# Nanobody mutants against a Fagaceae cystatin domain-containing protein

The site on this cystatin domain-containing protein from Fagaceae poses a problem of mixed chemistry. Its strands display aromatic and aliphatic side chains among arginines and lysines, with loops alongside. Covering nonpolar surface releases water favorably, but covering a charge is costly unless a polar partner replaces that water. A binder has to manage both.

Target sequence: MKAQKYCYYLFLLTLLILPIYATDFGGKPGVRGKHGWKPIKNIKDPYVKGIADFALFESNKRLHFNLLFEGVLRGQTRSSNGTYFRLVVAAKNGAHIRNYRTVVFEQPWADLRKLVYLIAFKKH

Starting nanobody (VHH): EVQLVESGGGLVQPGRSLTLSCAASGFTLSGKTNGWYRQAPGKQRELVAAIWEEDPFYADSVKGRFTISRDNAKNSIYLQMNSLRPEDTALYYCAAYDFLIDKYYWGQGTQVTVSS

The two are predicted to dock like this:
Amino acid sequence: MKAQKYCYYLFLLTLLILPIYATDFGGKPGVRGKHGWKPIKNIKDPYVKGIADFALFESNKRLHFNLLFEGVLRGQTRSSNGTYFRLVVAAKNGAHIRNYRTVVFEQPWADLRKLVYLIAFKKH
Amino acid sequence: EVQLVESGGGLVQPGRSLTLSCAASGFTLSGKTNGWYRQAPGKQRELVAAIWEEDPFYADSVKGRFTISRDNAKNSIYLQMNSLRPEDTALYYCAAYDFLIDKYYWGQGTQVTVSS
Repeated sequence: MKAQKYCYYLFLLTLLILPIYATDFGGKPGVRGKHGWKPIKNIKDPYVKGIADFALFESNKRLHFNLLFEGVLRGQTRSSNGTYFRLVVAAKNGAHIRNYRTVVFEQPWADLRKLVYLIAFKKH
Repeated sequence: EVQLVESGGGLVQPGRSLTLSCAASGFTLSGKTNGWYRQAPGKQRELVAAIWEEDPFYADSVKGRFTISRDNAKNSIYLQMNSLRPEDTALYYCAAYDFLIDKYYWGQGTQVTVSS
């Protein structure tokens, strides 16, 4: 059972990278959105880039990808015993730039940062 | 006692619908990534659908036909499967992932067979 669980873990992460249709977060800058999400006003904040870099680094490490950061297009935060960052990140995957939806959770006081998911989504 | 228990599998004709249910006990599904996976004979287990809070995700092969949902009050997730096809035949597993402690929870699976 341990070997099956380990293989499943790797398989799960691989499948989360597959193209999946996702909707936009919604909401205007500075207005609290659905379920307590607050738009990030300064999307160019170096802290926000740091969150995106973490998400890409974790994905590259775990899935043997070489996603290269291009920019953060938009994002939201939500407080819940720490901070959730929900971002749309543009990254180069091979010859093409693609958009990725990602959620990262952190508790700075506990020196904790975790990738919840990173998923490619199709953009028109 | 920590468990995920799937139900609702069975034999159905192509084009019909089926609803899978998964109840968690001993832990809460809220705050975790929850999902449905399937494994057909001779194939690797694959993700079918997953959900974290309001964010659902679907494999391309089931998009538009399957819907994942969660009922936090019942500590359960569901998979509504419409327009079933023979290639959907598989053992379907419920799973949860707690990213805070890197812990996976797995059900035993429920068989779905789509044939004439």

All structures and binding effects here are computed rather than measured, and may be mistaken. Numbering is sequential along each chain and follows no antibody scheme. Target residues are always labelled as such, and all others belong to the nanobody's framework or its binding loops, CDR1 to CDR3. Each mutant is compared with the parent, the best design so far.

1. F99Q, in CDR3, is predicted to be strongly deleterious. In the parent, the phenyl ring lies against target Y84, F105 and V116. Glutamine offers this nonpolar patch a flexible, polar amide, which probably covers it poorly and is costly to strip of water. The mutant cannot be placed reliably, so its contacts are unknown. F99 stays.

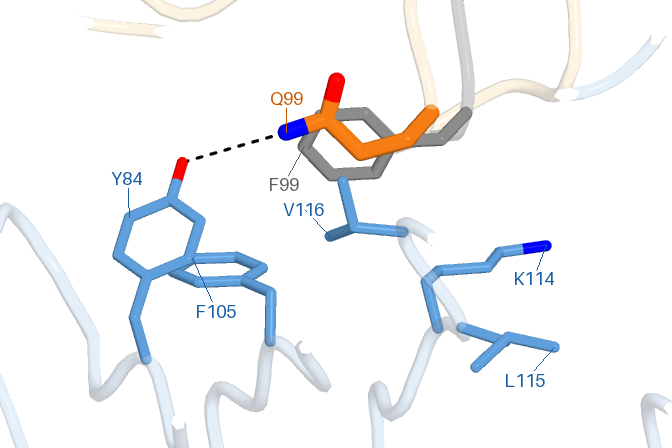
F99Q beside target Y84, F105 and V116, with the old side chain gray, the new one orange and target residues blue. Each close-up shows one of several predicted models, with close polar atoms joined by dashes; the text goes by what most predictions agree on, which may be fewer bonds.

2. E53Q/F57L, both in CDR2, is predicted to bind worse. E53 forms a salt bridge with target R78, while F57 rests on target I20, Y117 and I119. The mutations remove a charge and a flat aromatic face together, and no dependable pose shows which loss matters more. Neither is kept.

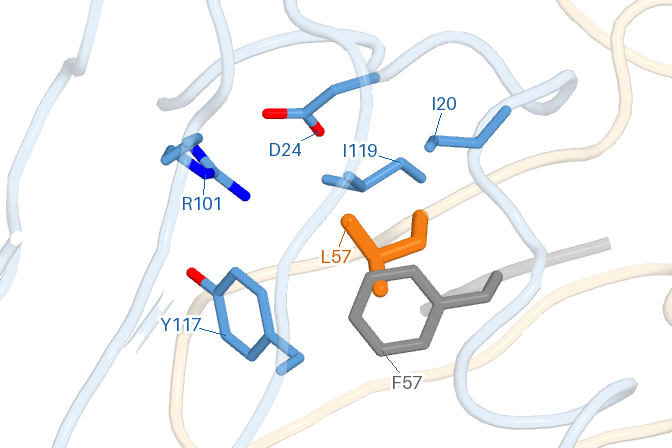
F57L with target I20, Y117 and I119.

3. With F57W/D102I/Y104R, predicted affinity falls. Tryptophan enlarges the ring facing target I20, Y117 and I119. In CDR3, isoleucine cannot reproduce the salt bridge from D102 to target K114, and arginine puts a charge where Y104 meets target Y8 and L12. Added positive charge may suit this basic site poorly, but the binding geometry is uncertain and no mutation is isolated. The parent stands.

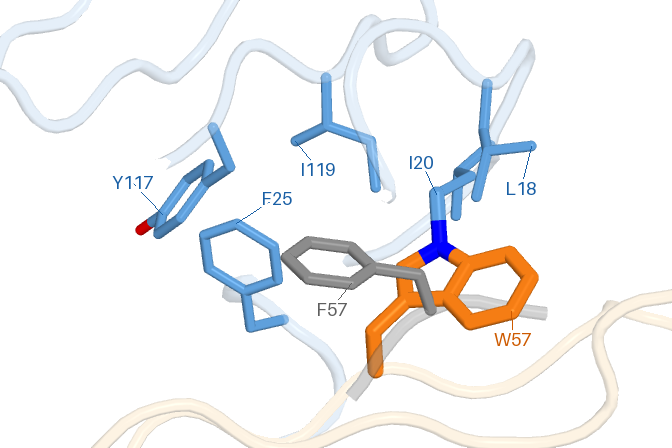
F57W among target I20, F25, Y117 and I119.

4. W52V/Y104F is predicted to bind far worse. W52, in CDR2, spreads its indole across target W37, Y84, V103, V116 and Y117, a surface that valine is probably too small to span. Y104F removes only a hydroxyl from the ring beside target Y8 and L12. W52V is therefore the likelier cause, though the mutant has no trustworthy pose to support this. Both are dropped.

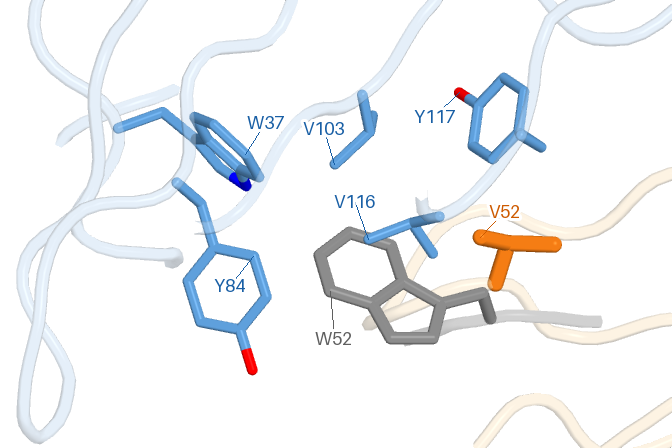
W52V with target W37, Y84, V103, V116 and Y117.

5. D55N/F57Y is predicted to be deleterious. In CDR2, D55 pairs with target R86 and both touches and hydrogen-bonds to target Y117. Asparagine preserves its shape but lacks the charge, while tyrosine adds a hydroxyl near nonpolar target I20 and I119. Either could be costly, and the mutant's placement is unresolved. The parent is retained.

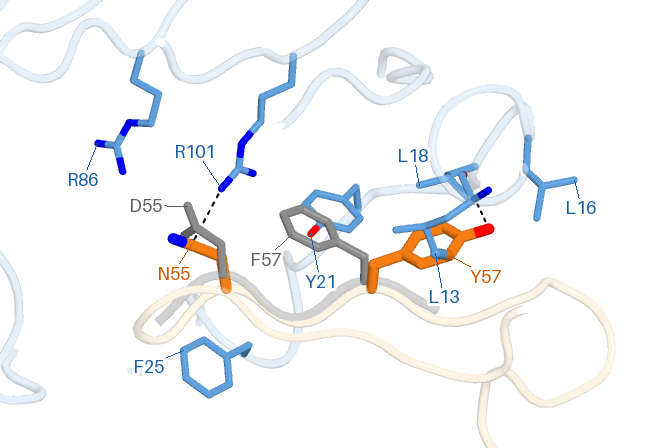
D55N/F57Y with target Y21, F25, R86 and R101.

6. F99V makes predicted affinity fall sharply, and no reliable pose emerges. Unlike glutamine, valine is hydrophobic, yet it too is a poor substitute for the ring against target Y84, F105 and V116. The two single mutants suggest that position 99 needs reach and a broad face as well as nonpolar character. F99 remains.

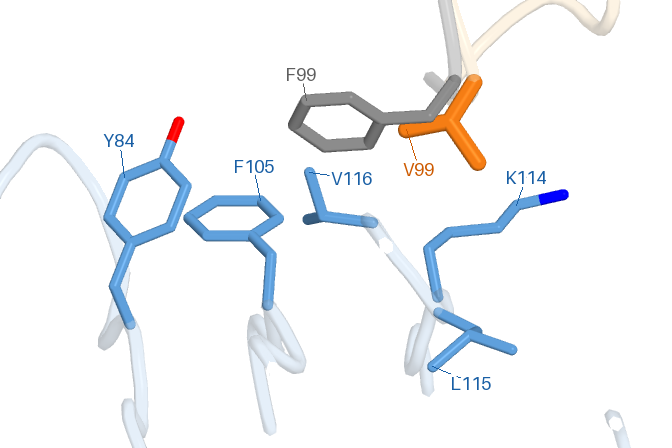
F99V laid onto the parent's pose, near target Y84, F105 and V116.

7. Y58W, in CDR2, is predicted to be beneficial. Tyrosine only grazes target P19 and I20, whereas tryptophan lies against target Y21 and shares a backbone hydrogen bond with it. Elsewhere, framework Y37 and L47 gain contact with target F11 and T14 respectively, and Y97 hydrogen-bonds to target R62. A backbone bond needs no particular side chain, so the benefit may come indirectly, from how the chains settle together. This mutant becomes the parent.

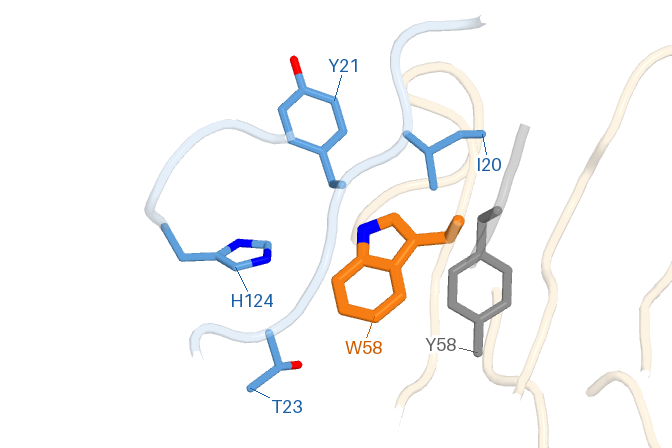
Y58W alongside target I20, Y21 and T23.

8. With F57Y/Y97G, the modelled interface deteriorates. Y57 retains target I119 and reaches target P19, but loses target I20, A22 and Y117. In CDR3, glycine gives up both the packing of Y97 against target F11 and its hydrogen bond to target R62, and may also loosen the loop. L47, F99 and W106 lose contacts too. Either mutation could be responsible, and neither is carried forward.

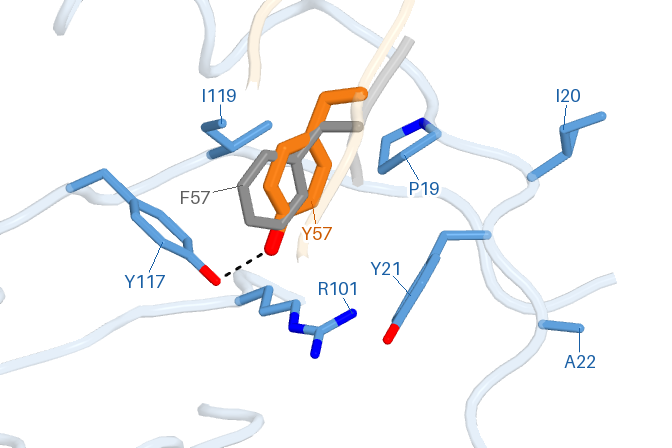
F57Y with target P19, I20, A22, Y117 and I119.

9. T33V/F99Y is predicted to bind better. In CDR1, replacing threonine's hydroxyl with a methyl turns a marginal contact with target V116 into nonpolar packing. Y99 keeps a ring against target V116 and now meets target Y84, hydrogen-bonding to it, in place of contacts with target F105 and K114. Both gains are plausible contributors, and they apparently outweigh packing lost by D55 and Y104. The pair enters the parent.

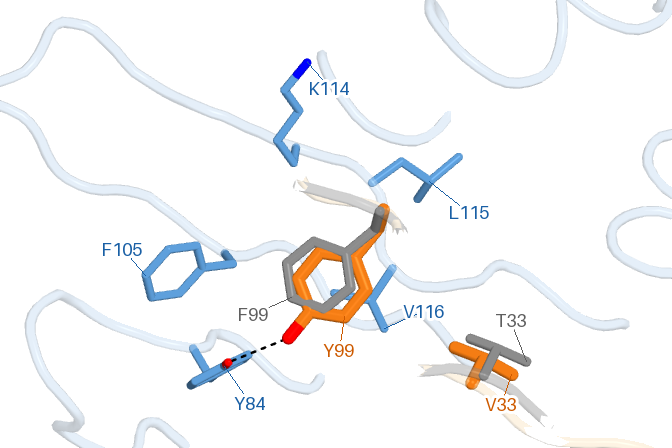
T33V/F99Y beside target Y84, F105 and V116.

10. For W52F/F57Y/Y97F, predicted affinity falls steeply. The smaller F52 holds target Y84, V116 and Y117 but no longer reaches target W37 or V103. F97 lacks the hydroxyl that bonds to target R62. Y57 trades target A22 for target R101 and gains a hydrogen bond to target Y117, a reminder that a new bond does not guarantee a net gain. The costs cannot be separated, and the parent is unchanged.

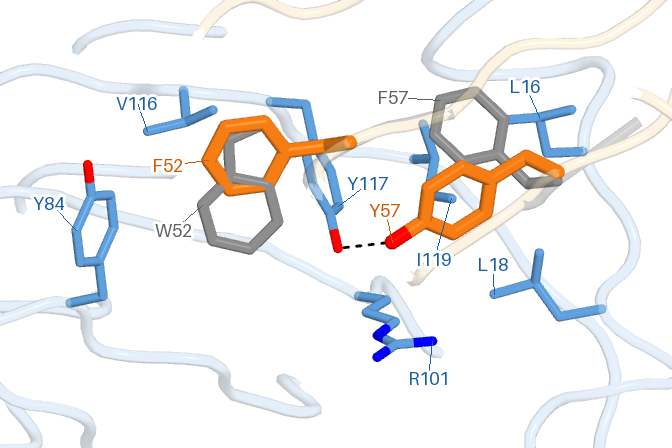
W52F/F57Y near target Y84, R101, V116 and Y117, with the parent laid onto the mutant's pose.

11. I51Q/A59Y, in CDR2, is predicted to be neutral. Position 51 makes no persistent contact with the target as either residue. A59 skims target I20 and Y21, and the much larger tyrosine likewise only skims target P19 and I20. Extra bulk seems to bring little unless it settles against something. Neither mutation is adopted.

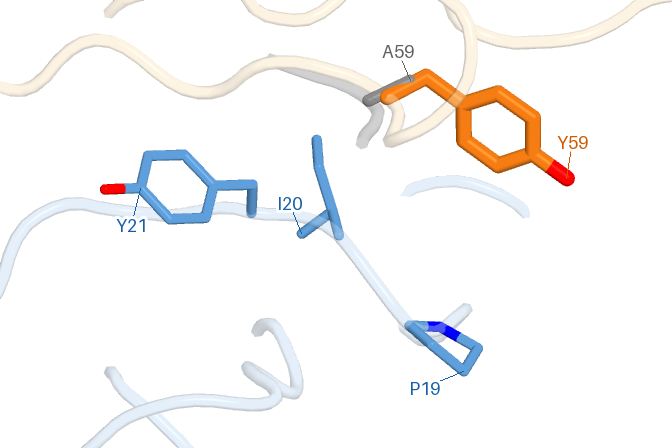
A59Y near target P19, I20 and Y21.

12. Y104W leaves predicted affinity about the same. The ring moves from target Y9 and L12 to target Y8 and F11 as the pose shifts, and L47 loses target I20. One hydrophobic contact patch appears to replace another of similar worth, so the parent keeps Y104.

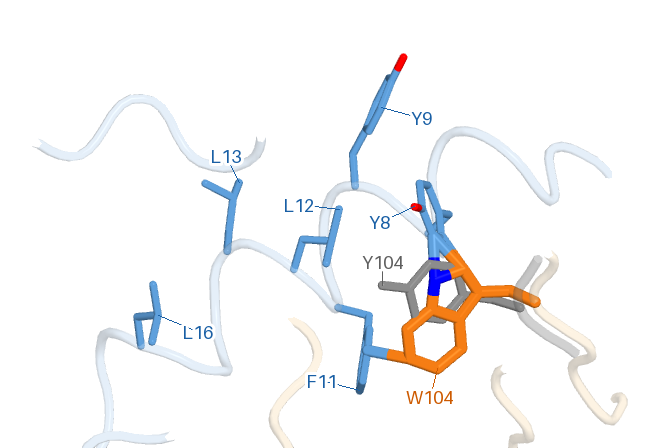
Y104W among target Y8, Y9, F11 and L12.

13. E54L, in CDR2, is predicted to bind about as well as the parent. The glutamate has no stable partner there, while leucine reaches target H35. The nanobody also shifts and L47 parts from target I20, which may cancel any gain. The mutation is set aside.

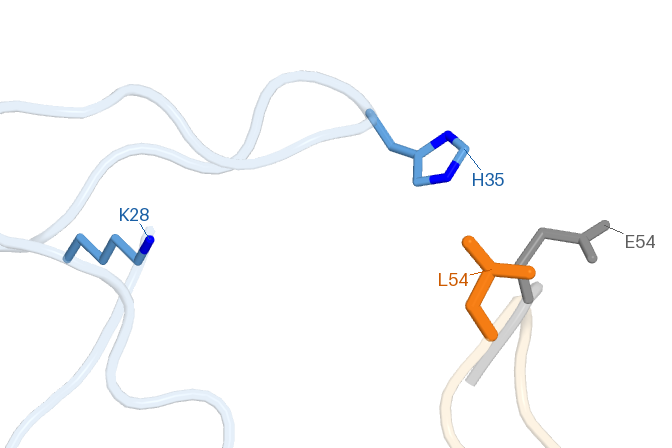
E54L with target K28 and H35.

14. E54F/Y99H/D102L is predicted to be deleterious. F54 reaches target H35 in a shifted pose. H99 still lies against target Y84 and V116 but loses the hydrogen bond, and L102 merely brushes target R62 and K114, where aspartate forms salt bridges to both. These polar losses probably outweigh the added packing, including that regained by D55 and Y104. The parent stays.

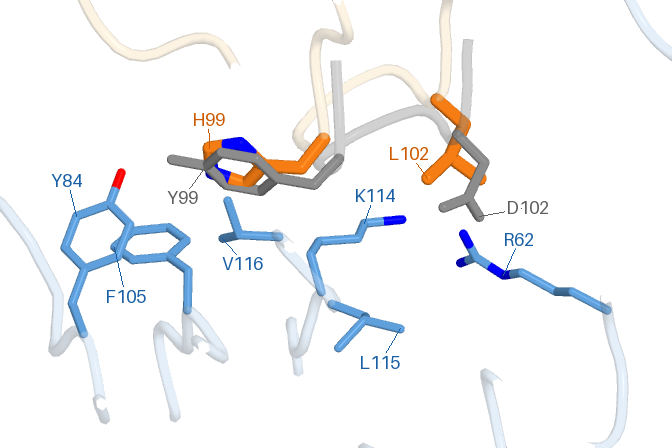
Y99H/D102L with target R62, Y84, K114 and V116.

15. V33L has essentially no effect on predicted affinity. Valine sits against target V116, whereas the longer leucine contacts target F11 instead. Position 33 seems to accept either aliphatic side chain, each finding a nonpolar neighbor. V33 is retained.

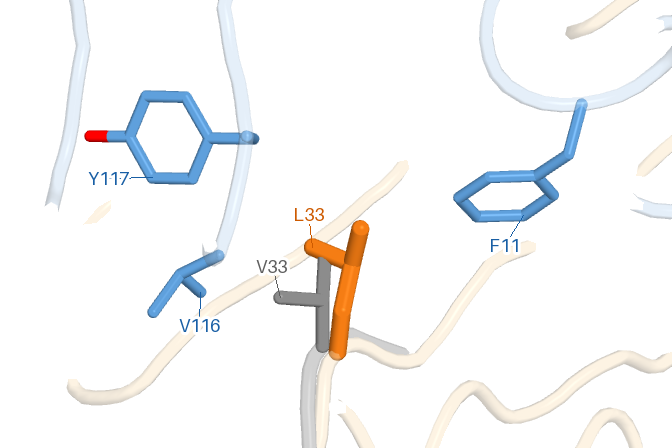
V33L near target F11, V116 and Y117.

16. With P56S/Y99K, the modelled interface deteriorates greatly. Lysine lies along target Y84, F105 and V116, but loses the hydrogen bond to target Y84 and brings a charge to a nonpolar patch. The pose shifts, and Y97 loses its bond to target R62. In CDR2, S56 gains backbone hydrogen bonding to target T23 and E54 engages target W37 and R86, without rescuing the mutant. Given the earlier results at position 99, lysine is the likelier cause. Both mutations are discarded.

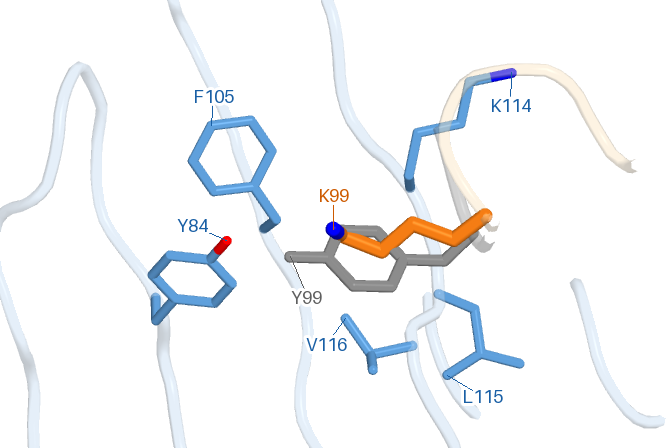
Y99K beside target Y84, F105, K114 and V116.

17. P56T/W58Y is predicted to be neutral. Proline has no lasting contact, and threonine only skirts target A22 to D24 and R101. In this parent W58 touches target I20 to T23 only lightly, so returning to a similarly peripheral tyrosine may cost little. E54 gains bonds to target W37 and R86, and offsetting effects remain possible. The parent is kept.

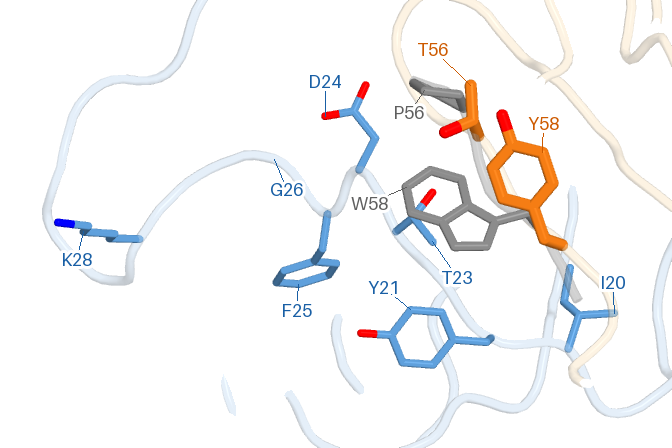
P56T/W58Y with target I20, Y21, T23 and D24.

18. W52F/E54D/Y104D is predicted to bind much like the parent. In a shifted pose, F52 again keeps target Y84, V116 and Y117 while losing target W37 and V103. Position 54 stays unengaged, and D104 abandons target Y9 and L12. The contacts do not explain why these losses are tolerated, but the result cautions against blaming W52F alone for mutant 10. None of these mutations is taken up.

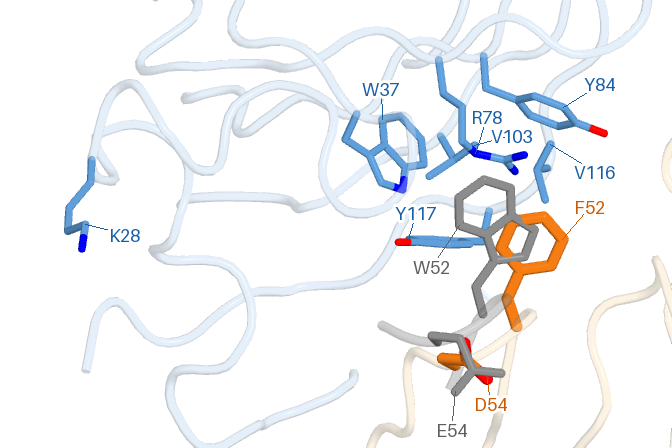
W52F/E54D with target W37, Y84, V103, V116 and Y117.

19. With E54D/P56T/Y104N, predicted affinity rises. The pose shifts and CDR2 lines up with a glycine-rich target loop. T56 forms a backbone hydrogen bond with target K28, W58 forms one with target G26, and D55 bonds to the backbone of target G30. Previously unengaged, position 54 now grazes this loop, while N104 leaves target Y9 and L12 for faint contact with target L16 to L18. Replacing proline frees a backbone NH and may ease the pairing, but P56T brings no net gain in mutant 17, so the credit belongs to the combination. All three are carried forward.

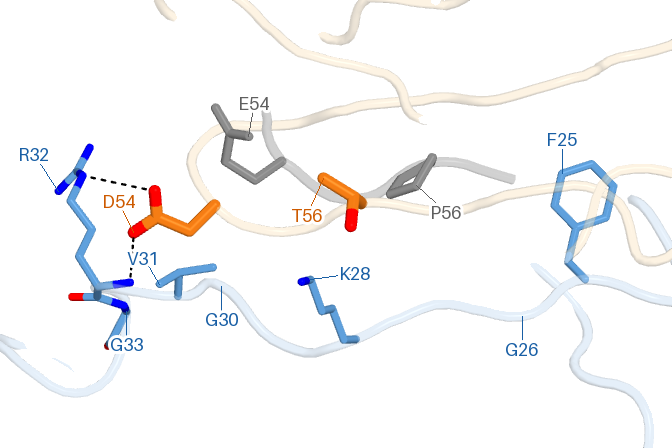
E54D/P56T beside target G26, K28, G30 and V31.

The best design overall is mutant 19, which carries T33V/E54D/P56T/Y58W/F99Y/Y104N. It is predicted to bind far better than the start, and its interface is modelled with confidence.

Final sequence: EVQLVESGGGLVQPGRSLTLSCAASGFTLSGKVNGWYRQAPGKQRELVAAIWEDDTFWADSVKGRFTISRDNAKNSIYLQMNSLRPEDTALYYCAAYDYLIDKNYWGQGTQVTVSS

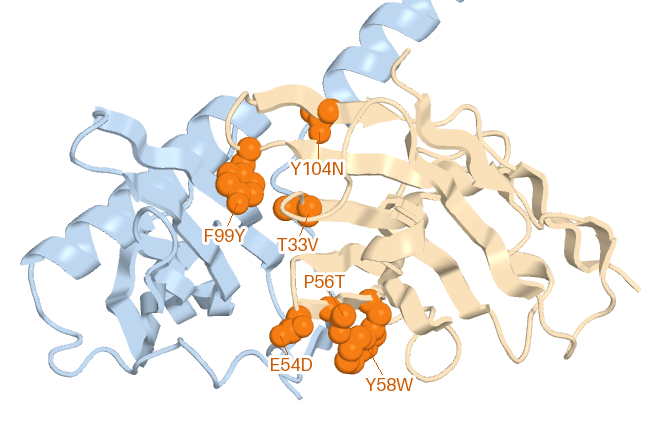
The whole final complex, with the target pale blue, the nanobody pale orange and side chains that differ from the start as orange spheres.

The predictions favor aromatic rings over the target's strands. The clearest case is position 99, where phenylalanine or tyrosine covers the patch around target F105 and V116, and tyrosine also bonds to target Y84. Position 52 suits tryptophan, with phenylalanine tolerated in one combination. F57 covers target Y117 and I119, and every mutant replacing it fares worse, though none changes it alone. An aliphatic residue fits position 33.

Around this core, the favored designs match target charges: E53 with target R78, D55 with target R86, and D102 with target R62 and K114, supported by the hydroxyl of Y97. The evidence for these comes from combined mutations. In the best model, T56 and W58 also pair their backbones with the target loop, while positions 54 and 104 accept varied chemistry. The predictions argue against small or non-aromatic residues at 52 and 99, against positive charge at 99, and against giving up salt bridges for extra hydrophobic bulk at the rim.